# Shaping a nanobody against a STAS domain

Our target is a STAS domain-containing protein from Micromonosporaceae.

Target sequence: MRTRDDGTIVLQPHGEVGLDAAVELRQTLVHLVRRVRPCRLVVDLAEVTSLDDINAGTLVAIVPVADEHGVAVFLDNSPAGVADLLCACGVPQQRLRPLPA

The site is a largely helical surface, where hydrophobic side chains lie among charged ones. We approach it with a nanobody, numbering each chain sequentially rather than by an antibody scheme.

Starting nanobody: QVQLVESGGGSVQAGGSLRLSCAASGSTSRIAIFGWFRQAPGKEREGVAALNTRDGSTYYANSVKGRFTVSLDNAKNTVYLQMNSLKPEDTALYYCAALLVTFTLVLNPFIYFYWGQGTQVTVSA

A model of the two together, with the target as the first chain:
């Protein structure tokens, strides 16, 4: 986790994001969205090789909760299979950002 | 922001019935799924029933199918769990929960962020 100069917080999970990571991911997102409340929170998925349904559901479900707390959540650099899953689960395409040019 | 308040818990003999209520307040028009969950002492919280507010679809754990019915009164923003043919195994603290998006794992408690405080149901042999 890192903080940019503009106050954006970036989380970058790595590798296979399975059930063993689910508790930590959920707890981290809840803390950031409800307590820290940065203007922007980026979940950078560039280094994710797989994302199970529970962790995908957590990412889907946190977006509207974050909006209620004034936190704009972005899911960046999703691999194509992960991006398709997130869109199918209801994440607006505006929240799914590709790699920078 | 969504607040959920459960009521209707109590003690009943096996074979009896109870109806739980969950009153929702705040941004209630945004709720996509209501879920009912339960937790017995020493056990993990488990999904019992859920209702999709968009299309009316209902979901039930195998252990309660045919005995429990979830329903929604939109005018009152209140979801109900009708529990019939109660068994001692149904004894637990029952929670109402809400999701603001639709999802396929609606009986998995881990993906819900809005929760009530719970209401106790005790079923005597």
């Amino acid at each position: 986790m890192r903080t940019r100069d503009d106050g954006t917080i970036v989380l970058q999970p790595h590798g296979e994001v399975g059930l063993d990571a689910a508790v930590e991911l959920r707890q981290t997102l809840v803390h950031l969205v409800r307590r820290v409340r940065p203007c922007r929170l980026v979940v950078d998925l560039a280094e994710v090789t797989s994302l199970d349904d529970i962790n995908a559901g957590t990412l889907v479900a946190i977006v509207p909760v974050a909006d209620e707390h004034g936190v704009a959540v972005f899911l960046d650099n999703s691999p194509a299979g992960v991006a398709d899953l997130l869109c199918a689960c209801g994440v607006p395409q505006q929240r799914l950002r590709p790699l920078p040019a | 922001q969504v607040q959920l308040v459960e009521s209707g818990g109590g003690s009943v003999q096996a074979g009896g019935s109870l109806r739980l209520s969950c009153a929702a307040s705040g941004s209630t028009s945004r709720i996509a799924i209501f879920g009912w969950f339960r937790q017995a002492p020493g056990k993990e919280r488990e999904g019992v029933a859920a209702l999709n507010t968009r299309d009316g679809s209902t979901y039930y754990a195998n252990s309660v199918k045919g005995r429990f019915t979830v329903s929604l009164d939109n005018a009152k923003n209140t979801v109900y769990l009708q529990m019939n043919s109660l068994k001692p195994e149904d004894t637990a603290l029952y929670y109402c929960a809400a999701l603001l998006v639709t999802f396929t794992l609606v009986l998995n408690p881990f993906i819900y962020f809005y929760w009530g405080q719970g209401t106790q149901v005790t079923v005597s042999a």

The nanobody binds mainly through its CDR3 loop, home to every position we discuss from 99 to 114. All the structures and binding effects here are computed, not measured.

## 1. Position 110

We begin with F to I at binder position 110. The phenylalanine rests against the target's A22, V23, R26 and I54, with a backbone hydrogen bond to R26.

The change is predicted to help binding, so we carry it forward. Isoleucine keeps those contacts, suggesting that a smaller hydrophobic side chain is enough here.

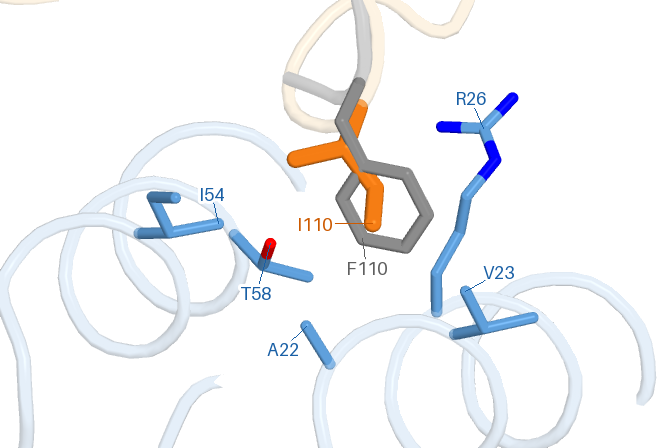
F to I at position 110 near target A22, V23, R26 and I54, with the old side chain gray, the new one orange and target residues blue. Here and below, any dashes link polar atoms that lie close in one sampled model; the text goes by what most predictions agree on, which may be fewer bonds.

## 2. Positions 100, 101 and 114

Next come L to R at 100, V to I at 101 and Y to G at 114. Binder L100 touches target P64, and V101 touches target V60, A61 and P64. Binder Y114 lies against target V65 and hydrogen-bonds to E68.

Edited this way, the binder is expected to bind far less strongly. No reliable pose emerges. Losing the tyrosine's contacts may matter, but we cannot separate the mutations.

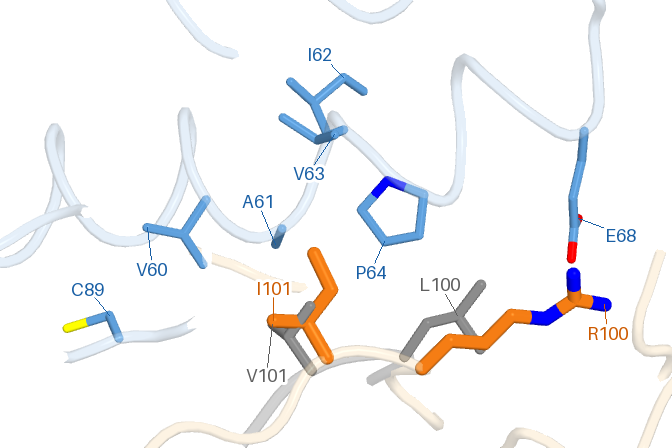
V to I at 101 and L to R at 100, overlaid on the earlier pose near target V60, A61 and P64.

## 3. Positions 105 and 114

Now take L to F at 105 and Y to Q at 114. The leucine meets target D53 and I54; the tyrosine meets target V65 and E68.

We drop this variant, whose predicted binding is much worse. Its placement is uncertain. Phenylalanine may crowd its neighbours, or glutamine may be a poor stand-in for a ring.

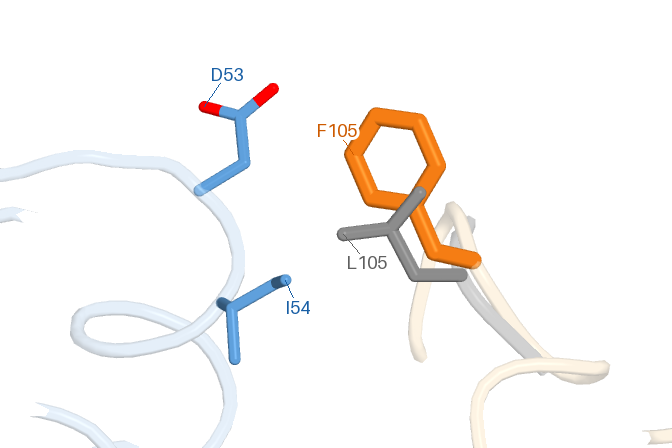
L to F at 105, overlaid on the earlier pose beside target D53 and I54.

## 4. Positions 110 and 113

Here we have I to E at 110 and F to N at 113. Binder I110 covers the patch around target V23. Binder F113 nestles among target R26, V30, A61, I62 and V65, its backbone hydrogen-bonding to R34.

The modelled hold becomes far looser, with no dependable pose. Both mutations put polar groups against greasy surfaces, a plausible cause.

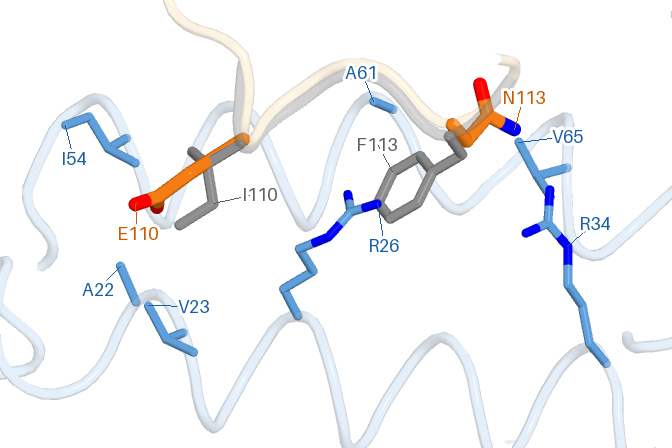
F to N at 113 and I to E at 110, overlaid on the earlier pose near target V23, R26 and V65.

## 5. Position 103

Consider F to L at 103, where the ring contacts target G57 and C89.

The change badly hurts predicted binding, leaving no trustworthy pose. Leucine is also hydrophobic, and the contacts alone do not explain so large a loss.

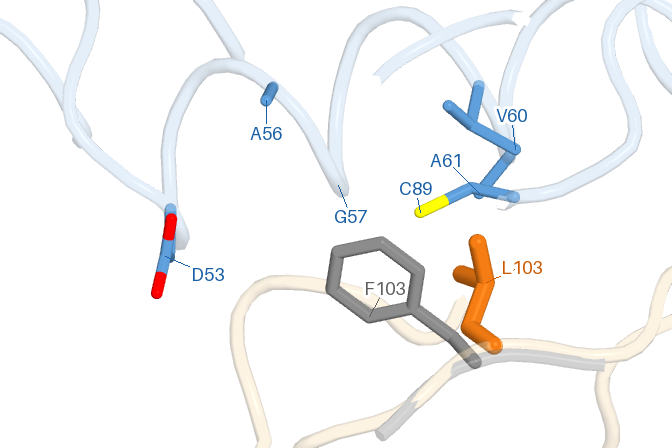
F to L at 103, overlaid on the earlier pose near target G57 and C89.

## 6. Positions 100, 103 and 113

This design combines L to N at 100, F to I at 103 and F to I at 113. The old residues touch, respectively, target P64, target G57 and C89, and the pocket around target I62.

With these mutations, we expect much weaker binding. The binder finds no clear position, perhaps because it gives up hydrophobic surface in several places.

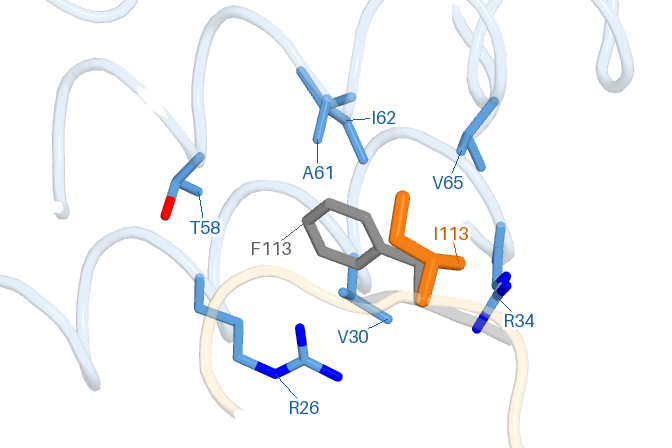
F to I at 113, overlaid on the earlier pose near target V30, I62 and V65.

## 7. Position 110

Now we try I to E at 110 alone. The isoleucine contacts target A22, V23, R26 and I54.

This variant goes too: computed binding is far worse, and the pose is unresolved. Target R26 might seem to invite an acid, but burying charge on this patch probably costs too much. This mutation could by itself account for design 4.

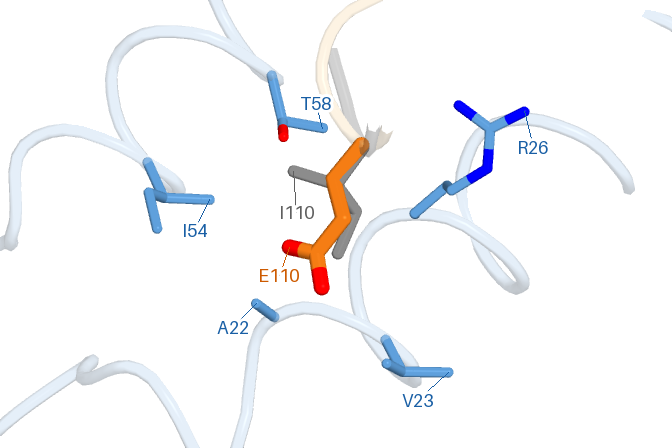
I to E at 110, overlaid on the earlier pose near target V23, R26 and I54.

## 8. Positions 30, 99 and 113

We make R to S at 30, L to I at 99 and F to I at 113. Binder R30, in CDR1, forms a salt bridge with target E68. Binder L99 grazes target A61, and F113 occupies its pocket.

The predicted grip is much looser, without a credible pose. Isoleucine at 113, shared with design 6, is a suspect, though not isolated.

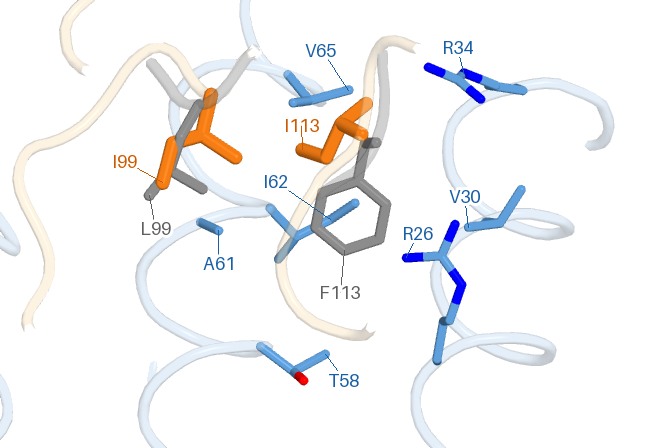
F to I at 113 and L to I at 99, overlaid on the earlier pose near target A61, I62 and V65.

## 9. Positions 100, 102 and 113

Take L to R at 100, T to S at 102 and F to Y at 113. The leucine touches target P64, the threonine brushes target C89, and the phenylalanine sits by target V30 and I62.

The combination severely harms modelled binding. No convincing complex forms; the added charge or the tyrosine's hydroxyl may suit these nonpolar contacts poorly.

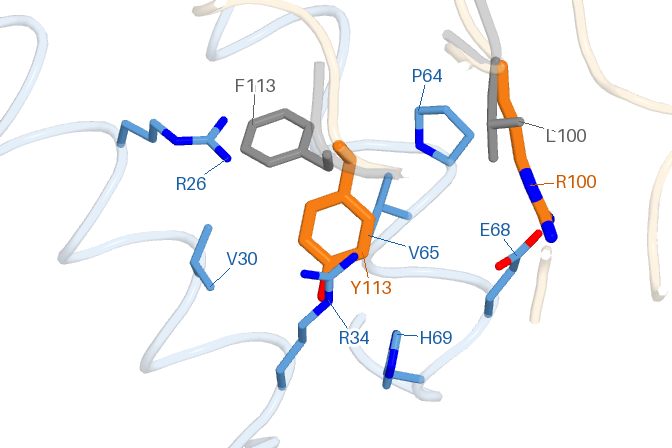
F to Y at 113 and L to R at 100, overlaid on the earlier pose near target V30, P64 and V65.

## 10. Positions 111 and 113

Next are I to Y at 111, which lies against target G57, and F to W at 113, in the pocket by target I62.

So edited, the binder is predicted to bind far more weakly. Its pose is uncertain, and either larger ring could be pushing the loop off the helices.

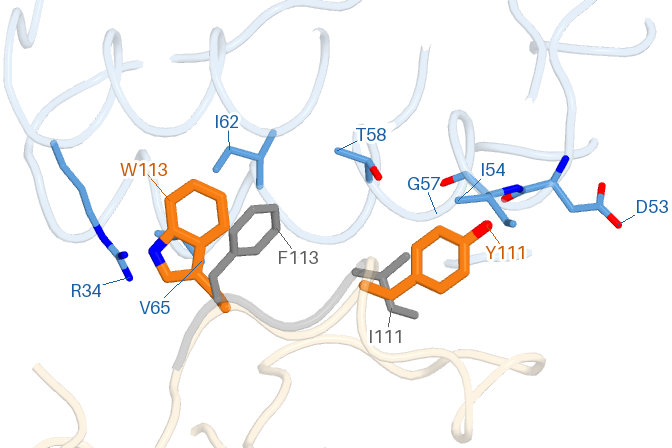
F to W at 113 and I to Y at 111, overlaid on the earlier pose near target G57, I62 and V65.

## 11. Position 101

We try V to L at 101, where valine contacts target V60, A61 and P64.

We discard the variant, as predicted binding falls sharply and no firm pose remains. The space may be too tight for a longer side chain, which would also fit design 2.

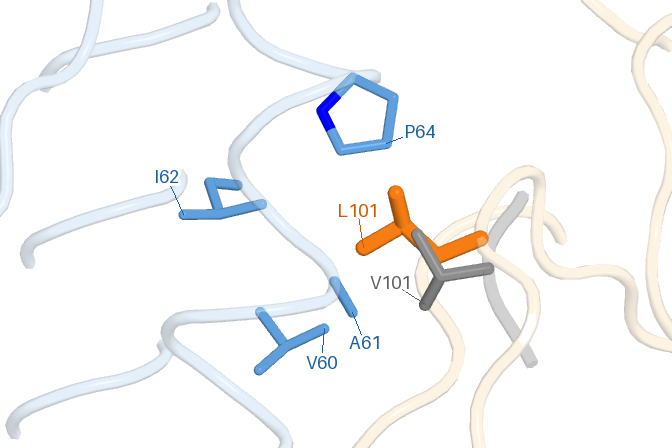
V to L at 101, overlaid on the earlier pose near target V60, A61 and P64.

## 12. Position 114

Now comes Y to K at 114. The tyrosine covers target V65 and hydrogen-bonds to E68.

The computed hold is far looser, with no reliable placement. Lysine could pair with target E68, but like glycine and glutamine it lacks the ring, which seems to matter.

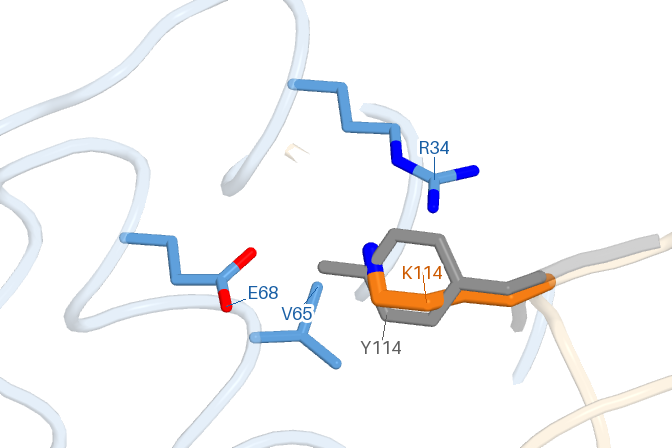
Y to K at 114, overlaid on the earlier pose near target V65 and E68.

## 13. Positions 27, 99 and 112

Here we combine S to R at 27, L to F at 99 and Y to M at 112. Binder S27, in CDR1, skims target E68, and L99 skims target A61. The backbone of binder Y112 hydrogen-bonds to target R26.

The set greatly hurts predicted binding and yields no settled pose. These side chains make little direct contact, so the cause is unclear.

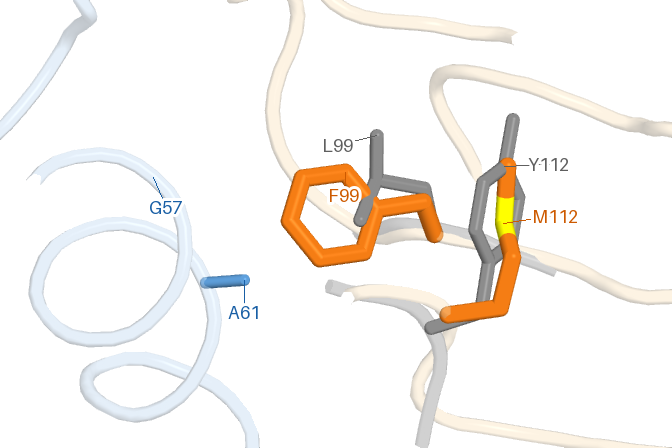
L to F at 99 and Y to M at 112, overlaid on the earlier pose near target G57 and A61.

## 14. Positions 30 and 34

In CDR1, we make R to S at 30 and F to M at 34. Binder R30 pairs with target E68, while binder F34 has no lasting target contact.

With this pair, the binder is expected to bind more strongly, and it becomes the best design so far. Serine only brushes target E68, and methionine makes no consistent contact. The salt bridge appears dispensable, but the contacts do not explain the gain.

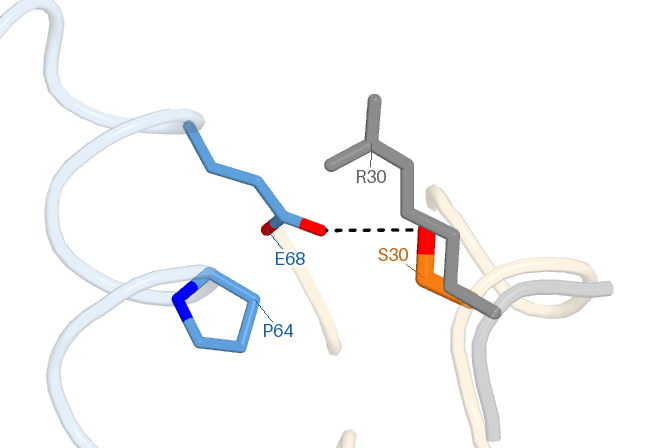
R to S at 30 near target P64 and E68.

## 15. Positions 103 and 110

On that background, we try F to L at 103 and I to L at 110. The phenylalanine touches target G57 and C89; the isoleucine now touches target R26 and I54.

We set this variant aside, with much worse modelled binding and no dependable pose. The result echoes design 5, so we cannot pin it on position 110.

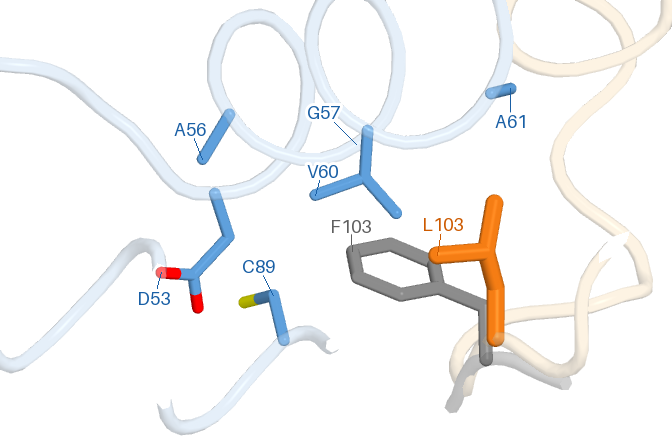
F to L at 103, overlaid on the earlier pose near target G57, V60 and C89.

## 16. Position 108

Consider N to H at 108, where asparagine leans on target I54.

The predicted hold is about the same, so the best design so far stands. Histidine also leans on target I54, suggesting that either polar side chain serves.

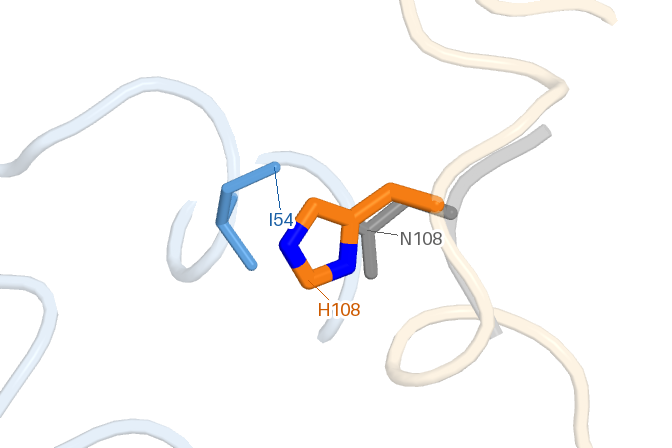
N to H at 108 beside target I54.

## 17. Positions 102, 103 and 108

We combine T to A at 102, F to L at 103 and N to H at 108. Binder T102 grazes target C89, F103 contacts target G57 and C89, and N108 contacts target I54.

The combination helps predicted binding, and we keep it. Alanine and histidine retain the old contacts, while leucine also reaches target V60. Leucine here fared badly in designs 5 and 15, so its effect seems to depend on its surroundings. The smaller neighbour at 102 may let it settle, but no mutation earns the credit alone.

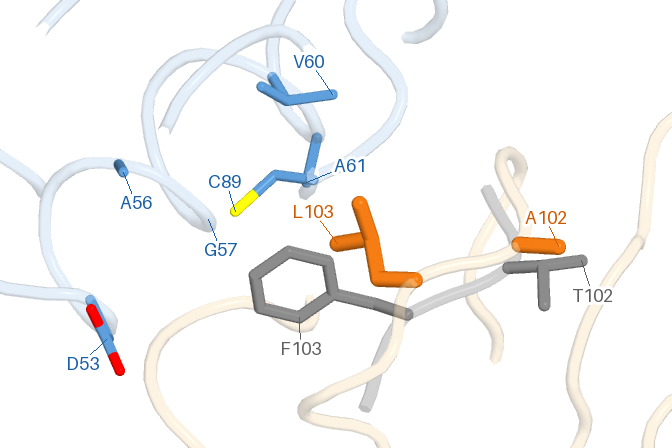
F to L at 103 and T to A at 102 near target G57, V60 and C89.

## What this target wants

Design 17 is the best overall, with a confidently modelled interface and far better predicted binding than the start. It carries binder S30, M34, A102, L103, I110 and H108.

Final nanobody: QVQLVESGGGSVQAGGSLRLSCAASGSTSSIAIMGWFRQAPGKEREGVAALNTRDGSTYYANSVKGRFTVSLDNAKNTVYLQMNSLKPEDTALYYCAALLVALTLVLHPIIYFYWGQGTQVTVSA

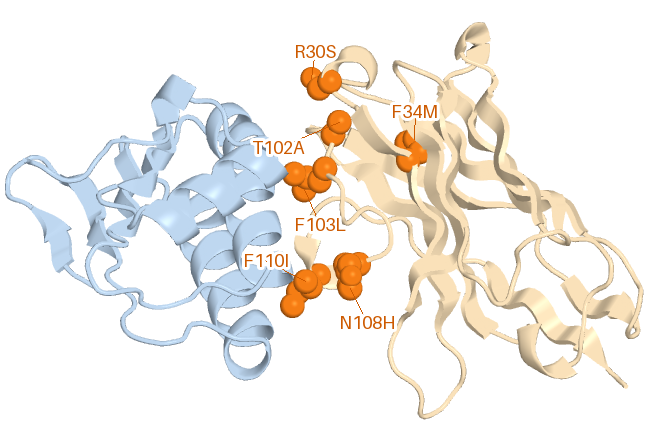
The final complex, with the target pale blue, the binder pale orange and the side chains that differ from the start as orange spheres.

The predictions favor a hydrophobic CDR3 spread across the helices. They favor isoleucine at binder position 110 against target A22, V23 and R26, a compact valine at 101 against target A61, and tyrosine at 114 for target V65 and E68. Binder F113 fills the pocket around target V30 and I62, and the backbone at 112 and 113 hydrogen-bonds to target R26 and R34. Every design replacing F113 fares badly, though each carries other mutations.

Binder L100, L105 and I111 supply further nonpolar contact. Position 103 needs care, since leucine is favored only alongside A102 and H108 on the mutated CDR1. Position 108 accepts asparagine or histidine, and the CDR1 salt bridge can go.

The predictions argue most directly against an acid at 110, a longer side chain at 101 and trading the ring at 114 for a charge. Close hydrophobic fit seems to count for more here than matching the target's charges.